# Reading a minibinder's interface with a DUF7352 protein

The starting design is a helical, 81-residue minibinder set against strands and loops of a DUF7352 domain-containing protein from Halomonadaceae. Structures and binding effects here, however plausible, are predictions rather than measurements.

Target: MKTILKYRLDASGNDTSLTLTDGFRVVRTEYIPAEKRVHLWVEVPLKAGTPETRVDFRVIASGQPIGDDFGYVGTALDTHAPEAYHVFNRVAEQVAQSSGGDHLVRVA

Starting binder: NISDDELEDIRAFLYRVLRQARVNPSVLYSLKQLLRNLFGIDDDDVDEDLDSDARIRRAYNRVKARVERNAAILRARARAQ

The two are predicted to dock like this:
């Protein structure tokens, strides 16, 4: 089973850190001028026990630099201006397999 | 009908999304749509402040209980067919 989750990213040059399930796929980006944010639609598997990955997303305008450690994800066009916002990501860390919430018992 | 394996996947997914909502609340819209579509759940248990591990666990336990209750109703209807 899989679904699509929607996330918001800032278009301010700061990183947005998301924890995503391995096998995730970004399927769409869109820039929302009133929010000054990029919306990100991500297909994710629901399979329990799938490892998670911490991913940093960064948004840059055309001509802005980005480090070689970032990979391209997609471009969100501003339909109200001749601007484009490009989404890049970088894996920050692998997270251990998520147990279901039923296994998150406080010991103390 | 939802299988036991699918129900386990949904419970794990529910917890993951509630954790994510602490830092990115927009993900809750997608979760609410999933719960409505699969279980007919249409309430605001996922709309509380999720700013601590204790609050996330309380929200998880409430929504999990509704998922399990509604899954049992759906299974009982399928057996009656």
């Amino acid at each position: 089973m899989k679904t699509i989750l929607k996330y918001r990213l800032d278009a301010s040059g700061n990183d947005t850190s998301l924890t995503l399930t391995d096998g995730f796929r970004v399927v769409r980006t869109e820039y929302i001028p009133a929010e000054k944010r990029v919306h990100l639609w991500v297909e994710v598997p629901l399979k329990a026990g799938t490892p998670e990955t911490r991913v940093d997303f960064r948004v840059i305008a055309s001509g802005q630099p980005i480090g070689d450690d970032f990979g391209y994800v997609g471009t969100a066009l501003d339909t109200h201006a001749p601007e484009a916002y490009h989404v890049f990501n970088r894996v920050a860390e692998q997270v251990a397999q998520s147990s279901g919430g039923d296994h998150l018992v406080r010991v103390a | 009908n939802i299988s036991d394996d699918e129900l386990e996947d949904i419970r794990a997914f529910l917890y993951r999304v509630l954790r994510q909502a602490r830092v990115n609340p927009s993900v809750l819209y997608s979760l609410k749509q999933l719960l409505r579509n699969l279980f007919g759940i249409d309430d605001d248990d996922v709309d509380e402040d999720l700013d601590s591990d204790a609050r996330i666990r309380r929200a998880y336990n409430r929504v999990k209980a509704r998922v399990e209750r509604n899954a049992a109703i759906l299974r009982a209807r399928a057996r009656a067919q």

The binder's first helix lays Phe13 against target Thr3, Leu5, Val44 and Leu46. Its second helix and the preceding loop follow the target strand around Tyr7, while its third helix reaches target Asp102. Every substitution is made in the binder, and each candidate is compared with the reference, the best design so far.

## Arg11 to Leu, Ala12 to Arg, Val27 to Ile, Arg57 to Ile

Q: Would adopting this candidate improve predicted binding?

A: No, a setback, with no reliable pose. Leucine cannot keep Arg11's salt bridge to target Asp102, and arginine may crowd target Ala48, but neither effect is isolated.

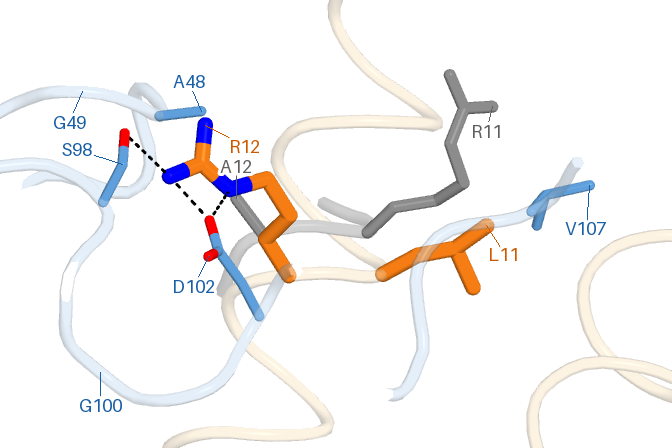
Ala12 to Arg and Arg11 to Leu near target Ala48 and Asp102, with old side chains gray, new ones orange and target residues blue. The close-ups each come from a single predicted structure, whose polar contacts are dashed; the discussion ignores those that don't recur across predictions.

## Arg11 to Ile, Phe13 to Leu, Arg16 to Pro, Lys64 to Arg

Q: Is this candidate predicted to bind better, worse or the same?

A: Far worse, and its placement is uncertain. Phe13's ring leaves a largely hydrophobic patch, Arg11's charge disappears, and proline may disrupt the first helix. Any could contribute.

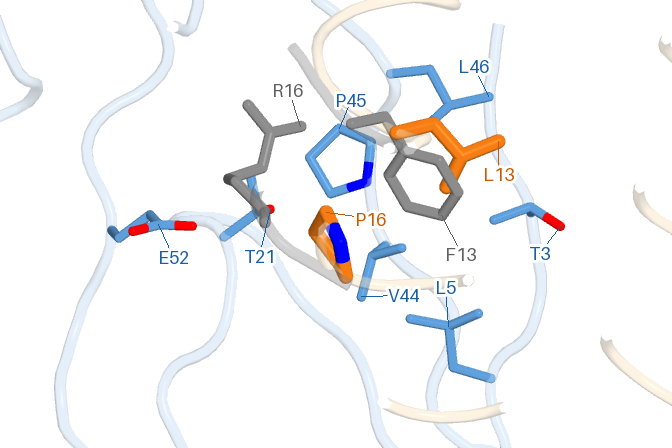
Phe13 to Leu and Arg16 to Pro near target Leu5, Val44 and Glu52.

## Leu38 to His

Q: Carrying His38, how would the binder fare in the model?

A: Likely worse, without a dependable pose. Leu38 only grazes target Met1, so contacts explain little; polar histidine might disturb the binder's own packing.

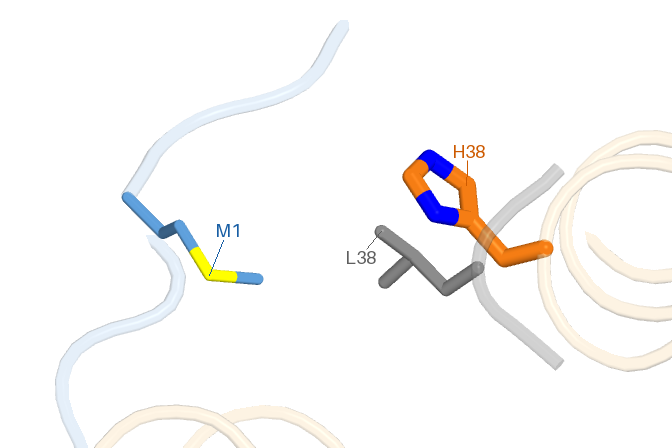
Leu38 to His beside target Met1.

## Val27 to Thr

Q: Up, down or flat: predicted binding with Thr27?

A: Sharply down, with no settled pose. Val27 rests against target Leu5 and Tyr7. Threonine has a similar shape but replaces a methyl with a hydroxyl, suggesting that this spot favors nonpolar contact.

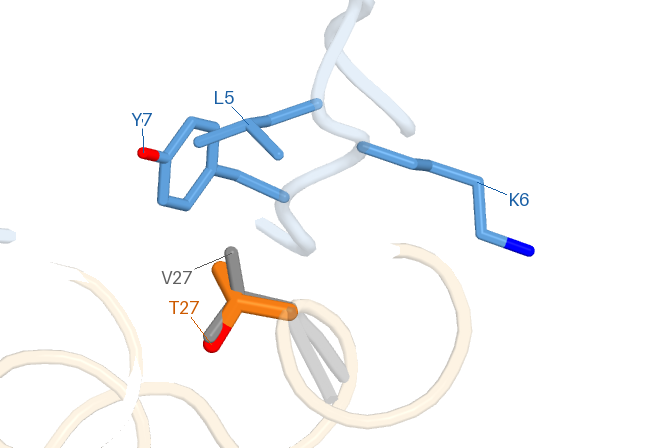
Val27 to Thr near target Leu5 and Tyr7.

## Glu8 to Val, Asp9 to Asn, Arg19 to Ser, Ser26 to Asp

Q: Is the predicted effect on affinity enhancing, neutral or detrimental?

A: Detrimental, leaving the pose unclear. In the reference, Asp9 and Ser26 hydrogen-bond to the target backbone at Ala48 and Lys6, respectively. They are likelier causes than the peripheral Glu8 and Arg19.

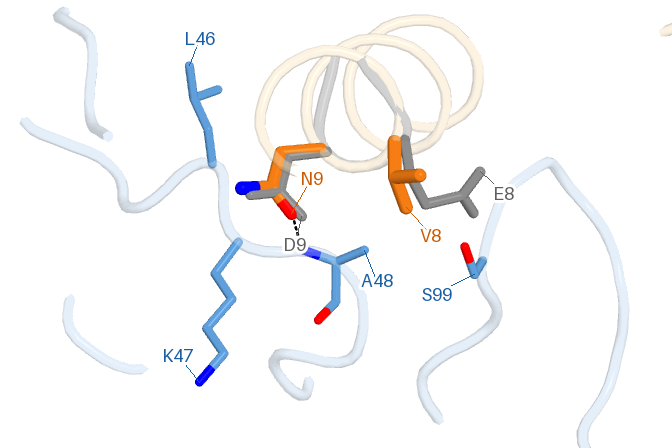
Asp9 to Asn and Glu8 to Val near target Lys47 and Ala48.

## Arg16 to Asp

Q: Would switching to Asp16 improve predicted binding?

A: No, a setback, and the model cannot place it reliably. Arg16 lies against target Glu52 and Ser98. Aspartate is shorter, and its negative charge may repel that glutamate.

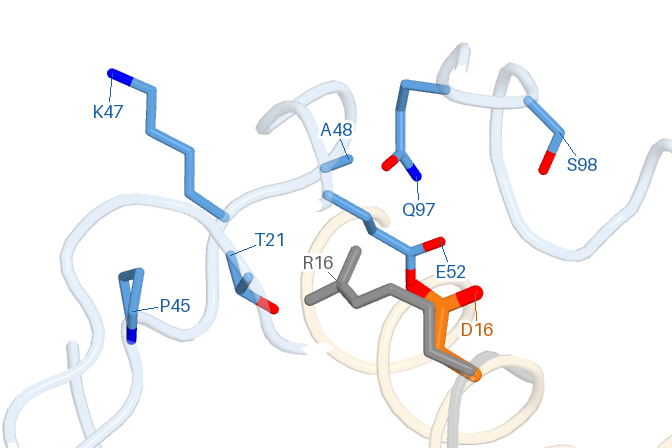
Arg16 to Asp near target Glu52 and Ser98.

## Asn24 to Gln

Q: Is the Gln24 candidate predicted to bind better, worse or the same?

A: Far better, and it becomes the reference. Glutamine keeps this loop position's contact with target Tyr7 and its hydrogen bond to target Arg8's backbone, while also touching target Leu18. Elsewhere, binder Arg11 loses its salt bridge, Tyr15 leaves target Gly101, and Val27 leaves target Leu5. The longer amide may fit better, though contacts alone do not explain so large a gain.

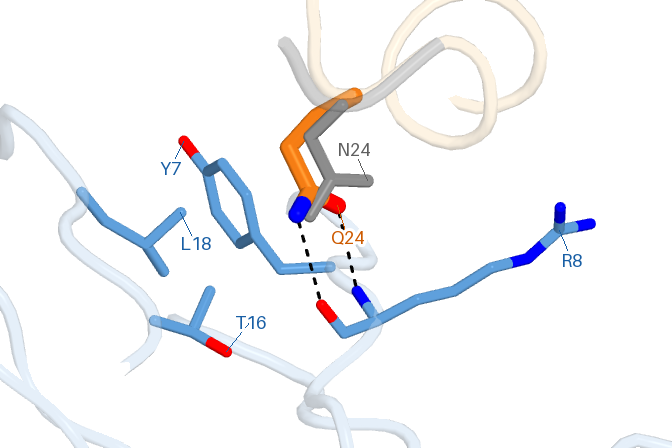
Asn24 to Gln among target Tyr7, Arg8 and Leu18.

## Lys64 to Arg

Q: Carrying Arg64, how would the binder fare in the model?

A: Likely on par with the reference, which stays. The charge is conserved, and neither side chain holds a steady target contact here.

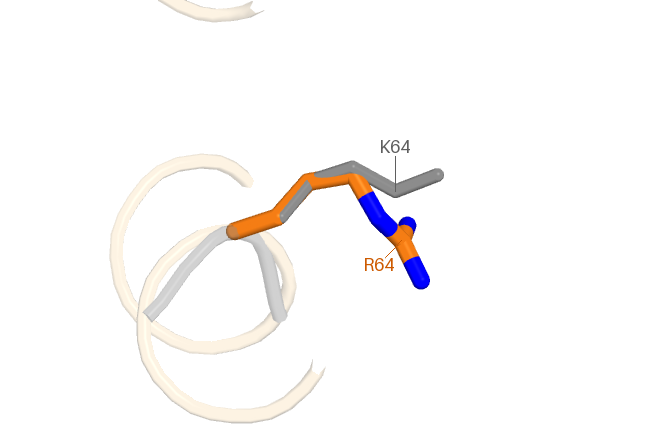
Lys64 to Arg, with no target residue close enough to draw.

## Glu8 to Leu, Asp9 to Tyr, Gln24 to Leu, Leu38 to Phe

Q: Up, down or flat: predicted binding after these substitutions?

A: Far down, with no trustworthy pose. Leucine cannot replace Gln24's amide in hydrogen bonding, and tyrosine may be too bulky for Asp9's place beside target Leu46 and Lys47. Their shares remain unknown.

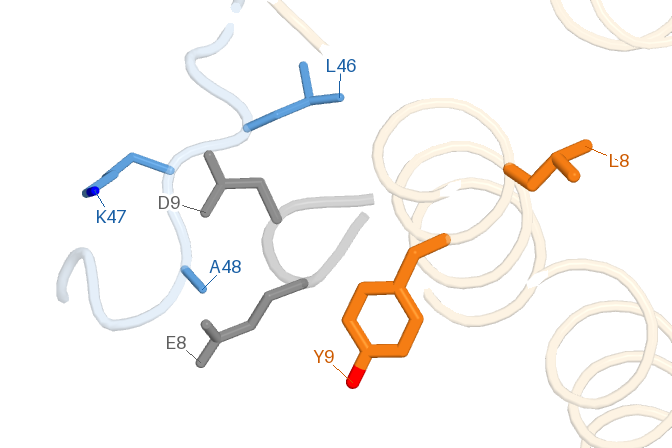
Asp9 to Tyr and Glu8 to Leu, overlaid on the reference pose near target Leu46 and Lys47.

## Leu7 to Thr

Q: Is Thr7's predicted effect on affinity enhancing, neutral or detrimental?

A: Strongly detrimental. Neither residue steadily touches the target, yet binder Ser26 loses its hydrogen bond to target Lys6's backbone. Threonine, smaller and less suited to helices, may weaken the binder's internal support.

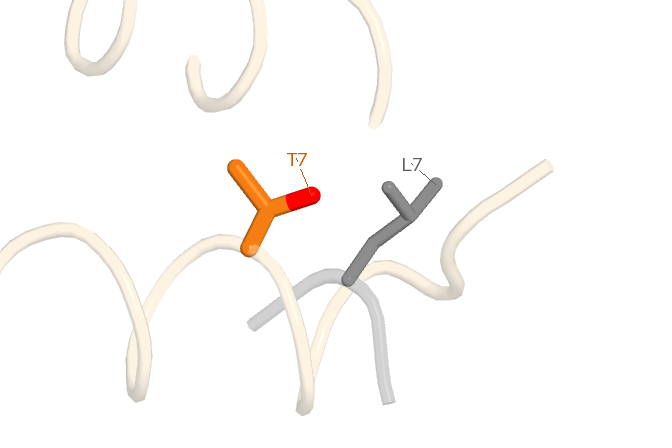
Leu7 to Thr, with no target residue close enough to draw.

## Glu6 to Arg, Phe13 to Leu, Gln24 to Ser, Val27 to Arg

Q: Would adopting this candidate improve predicted binding?

A: No, a large setback, with the pose unresolved. Side chains shrink at 13 and 24, while a charge replaces Val27 against target Tyr7. Several contacts are plausibly compromised together.

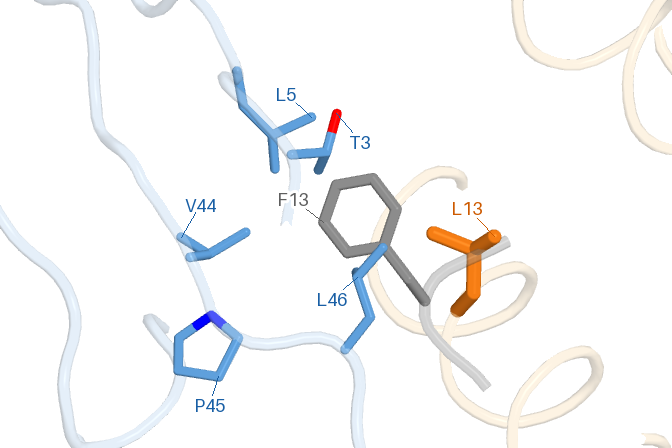
Phe13 to Leu near target Thr3, Leu5, Val44 and Leu46.

## Asp9 to Glu, Ala12 to Asn, Ser30 to Asn, Leu34 to Met

Q: Is this candidate predicted to bind better, worse or the same?

A: Far worse, and no convincing pose emerges. Asp9 and Ala12 both meet target Ala48, and Ser30 hydrogen-bonds to target Ile4's backbone. Longer side chains may upset this close fit, though none is tested alone.

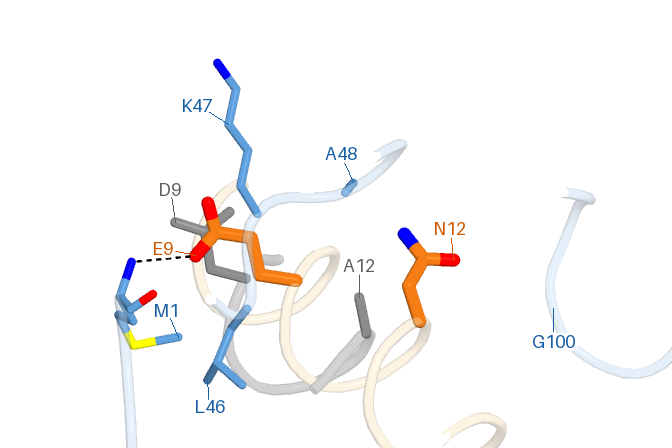
Asp9 to Glu and Ala12 to Asn near target Lys47 and Ala48.

## Asp9 to Leu, Ile10 to Tyr, Arg16 to Leu, Leu34 to Val

Q: Carrying these substitutions, how would the binder fare in the model?

A: Likely far worse, with uncertain placement. Asp9 and Arg16 hydrogen-bond to the target backbone at Ala48 and Thr50, which leucine side chains cannot do. Tyr10 might also crowd target Met1.

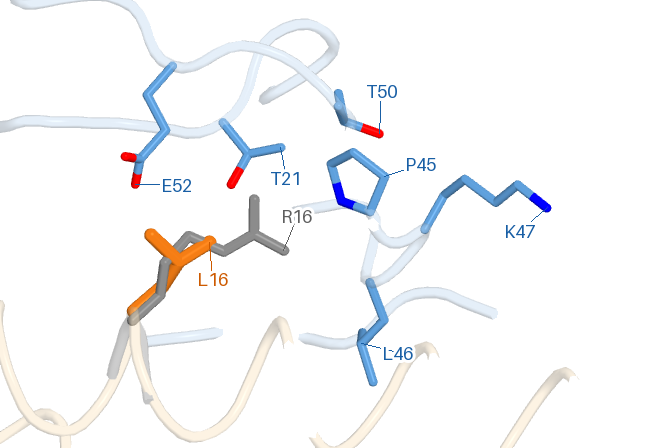
Arg16 to Leu, overlaid on the reference pose near target Thr50 and Glu52.

## Asn61 to Glu

Q: Up, down or flat: predicted binding with Glu61?

A: Flat, so the reference stays. This third-helix position has no steady target contact before or after, which probably explains its tolerance.

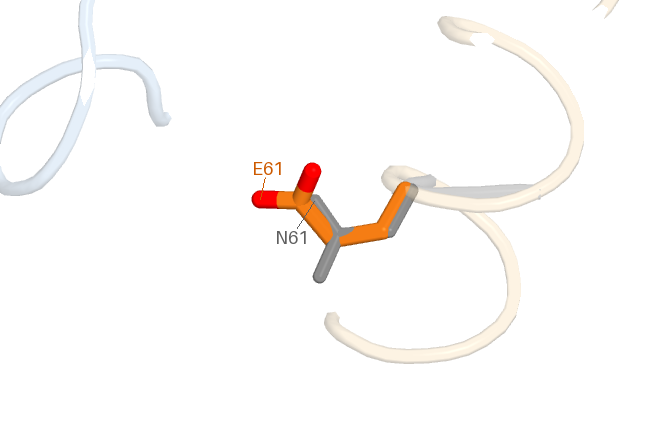
Asn61 to Glu, with the old binder overlaid on the new pose and no target residue close enough to draw.

## Val23 to Glu, Gln24 to Asn, Gln33 to Arg, Arg55 to Ser

Q: Is the predicted effect on affinity enhancing, neutral or detrimental?

A: Detrimental, despite added contacts: Glu23 forms a salt bridge with target Arg54, binder Ser26 bonds to target Arg8's backbone, and binder Val27 regains target Leu5. Reverting to Asn24 is a suspect, but it keeps Gln24's partners, including target Leu18. The contacts leave this loss unexplained.

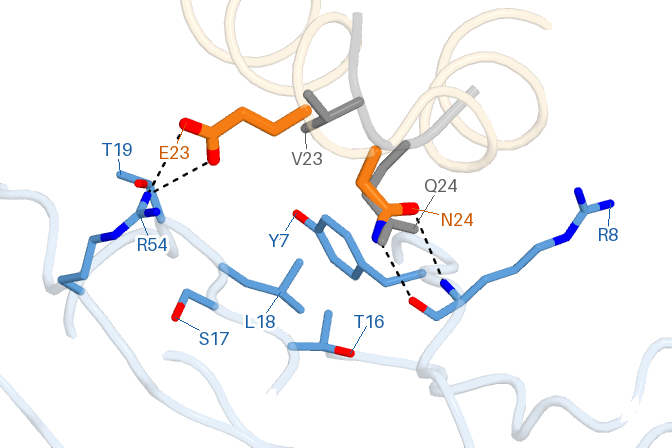
Gln24 to Asn and Val23 to Glu near target Tyr7, Leu18 and Arg54.

## Phe13 to Ile

Q: Would switching to Ile13 improve predicted binding?

A: No, a large setback, without a credible pose. Isoleucine remains hydrophobic but probably cannot cover target Thr3, Leu5, Val44 and Leu46 as the broad ring does. The leucine candidates are consistent with this reading.

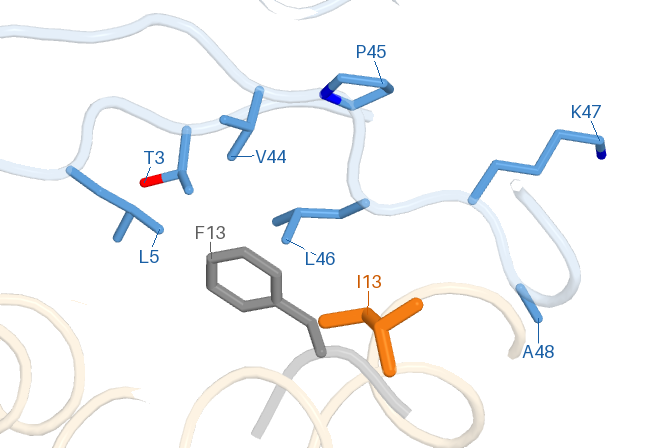
Phe13 to Ile near target Thr3, Leu5, Val44 and Leu46.

## Ala12 to Arg, Phe13 to Val, Ser26 to Gly, Leu38 to Phe

Q: Is this candidate predicted to bind better, worse or the same?

A: Far worse, with its pose in doubt. Valine covers still less of Phe13's patch, arginine may crowd target Ala48, and glycine removes Ser26's hydroxyl beside target Lys6. The effects cannot be separated.

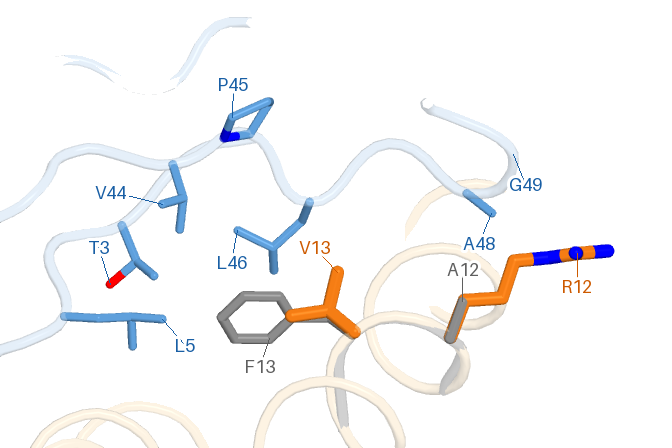
Phe13 to Val and Ala12 to Arg, overlaid on the reference pose near target Leu46 and Ala48.

## Ile10 to Val, Ser30 to Asp, Asp44 to Ser, Asn61 to Glu

Q: Carrying these substitutions, how would the binder fare in the model?

A: Likely better, and all four enter the new reference. Asp30 still touches target Leu5 but hydrogen-bonds to the backbone of target Lys6 instead of Ile4, an exchange that may suit its carboxylate. Val10 only brushes target Met1 and Leu46, binder Ser26 stops packing against target Arg8, and positions 44 and 61 lack steady target contacts. Glu61 is neutral alone, and no single substitution can take the credit.

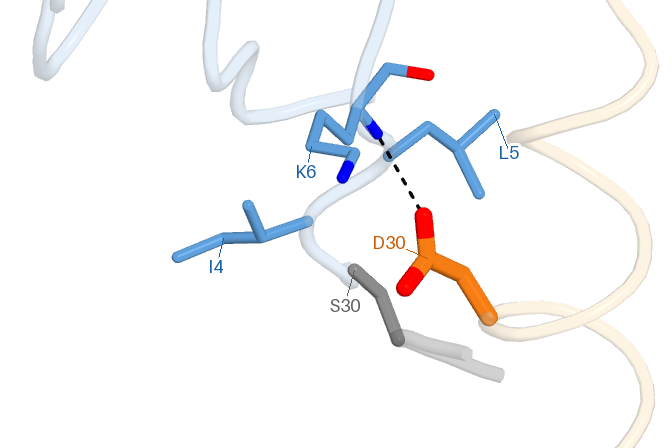
Ser30 to Asp beside target Ile4, Leu5 and Lys6.

## Ile2 to Leu

Q: Up, down or flat: predicted binding with Leu2?

A: Flat, so the reference stays. Leu2 gains contact with target Met1, while binder Arg16 picks up target Thr21 and loses its bond to target Thr50's backbone. These changes may offset each other.

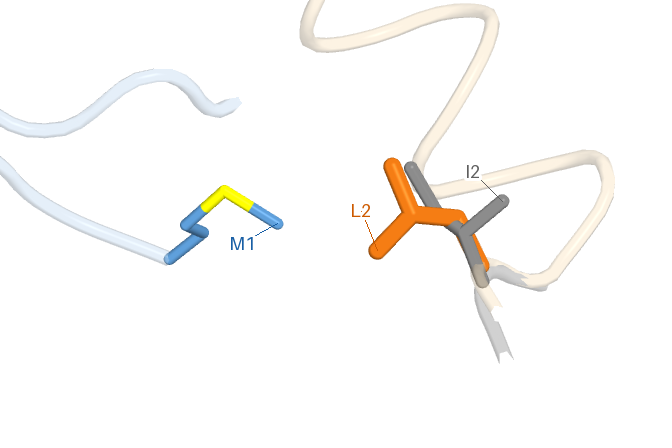
Ile2 to Leu beside target Met1.

## The resulting design and the target's preferences

The best design carries Ile10 to Val, Asn24 to Gln, Ser30 to Asp, Asp44 to Ser and Asn61 to Glu. It is predicted to bind far better than the start, with a confidently modelled interface.

Final binder: NISDDELEDVRAFLYRVLRQARVQPSVLYDLKQLLRNLFGIDDSDVDEDLDSDARIRRAYERVKARVERNAAILRARARAQ

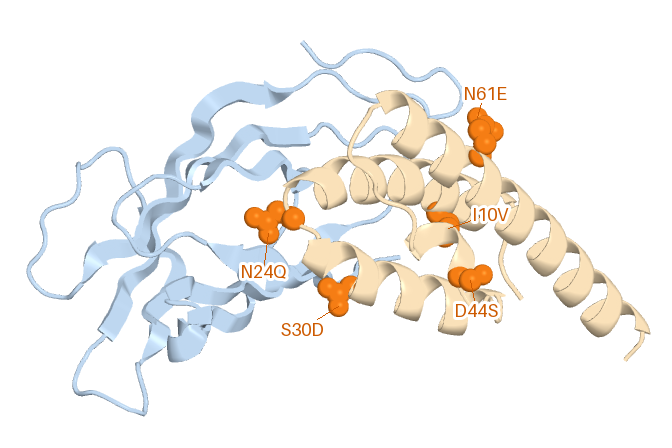
The final complex, target pale blue and binder pale orange, with side chains that differ from the start as orange spheres.

Single substitutions give the clearest guidance. The predictions favor aromatic Phe13 on the patch around target Leu5 and Leu46, nonpolar Val27 against target Tyr7, positive Arg16 beside target Glu52, and Gln24's amide at target Arg8's backbone.

Less directly, they favor a small residue at binder position 12 and hydrogen bonds to the target backbone from Asp9, Ser26 and Asp30. Binder Gln20 at target Tyr7, Tyr15 at target Leu104 and Tyr60 at target Asp102 also carry the interface but remain untested. Binder Lys64 pairs with target Asp102 in the final model, although arginine is tolerated in an earlier reference.

The predictions argue against smaller aliphatic residues at binder position 13, an acid at 16, and polar replacements for Val27, Leu7 or Leu38. Those leucines matter despite little or no target contact, perhaps because they support the binder's fold.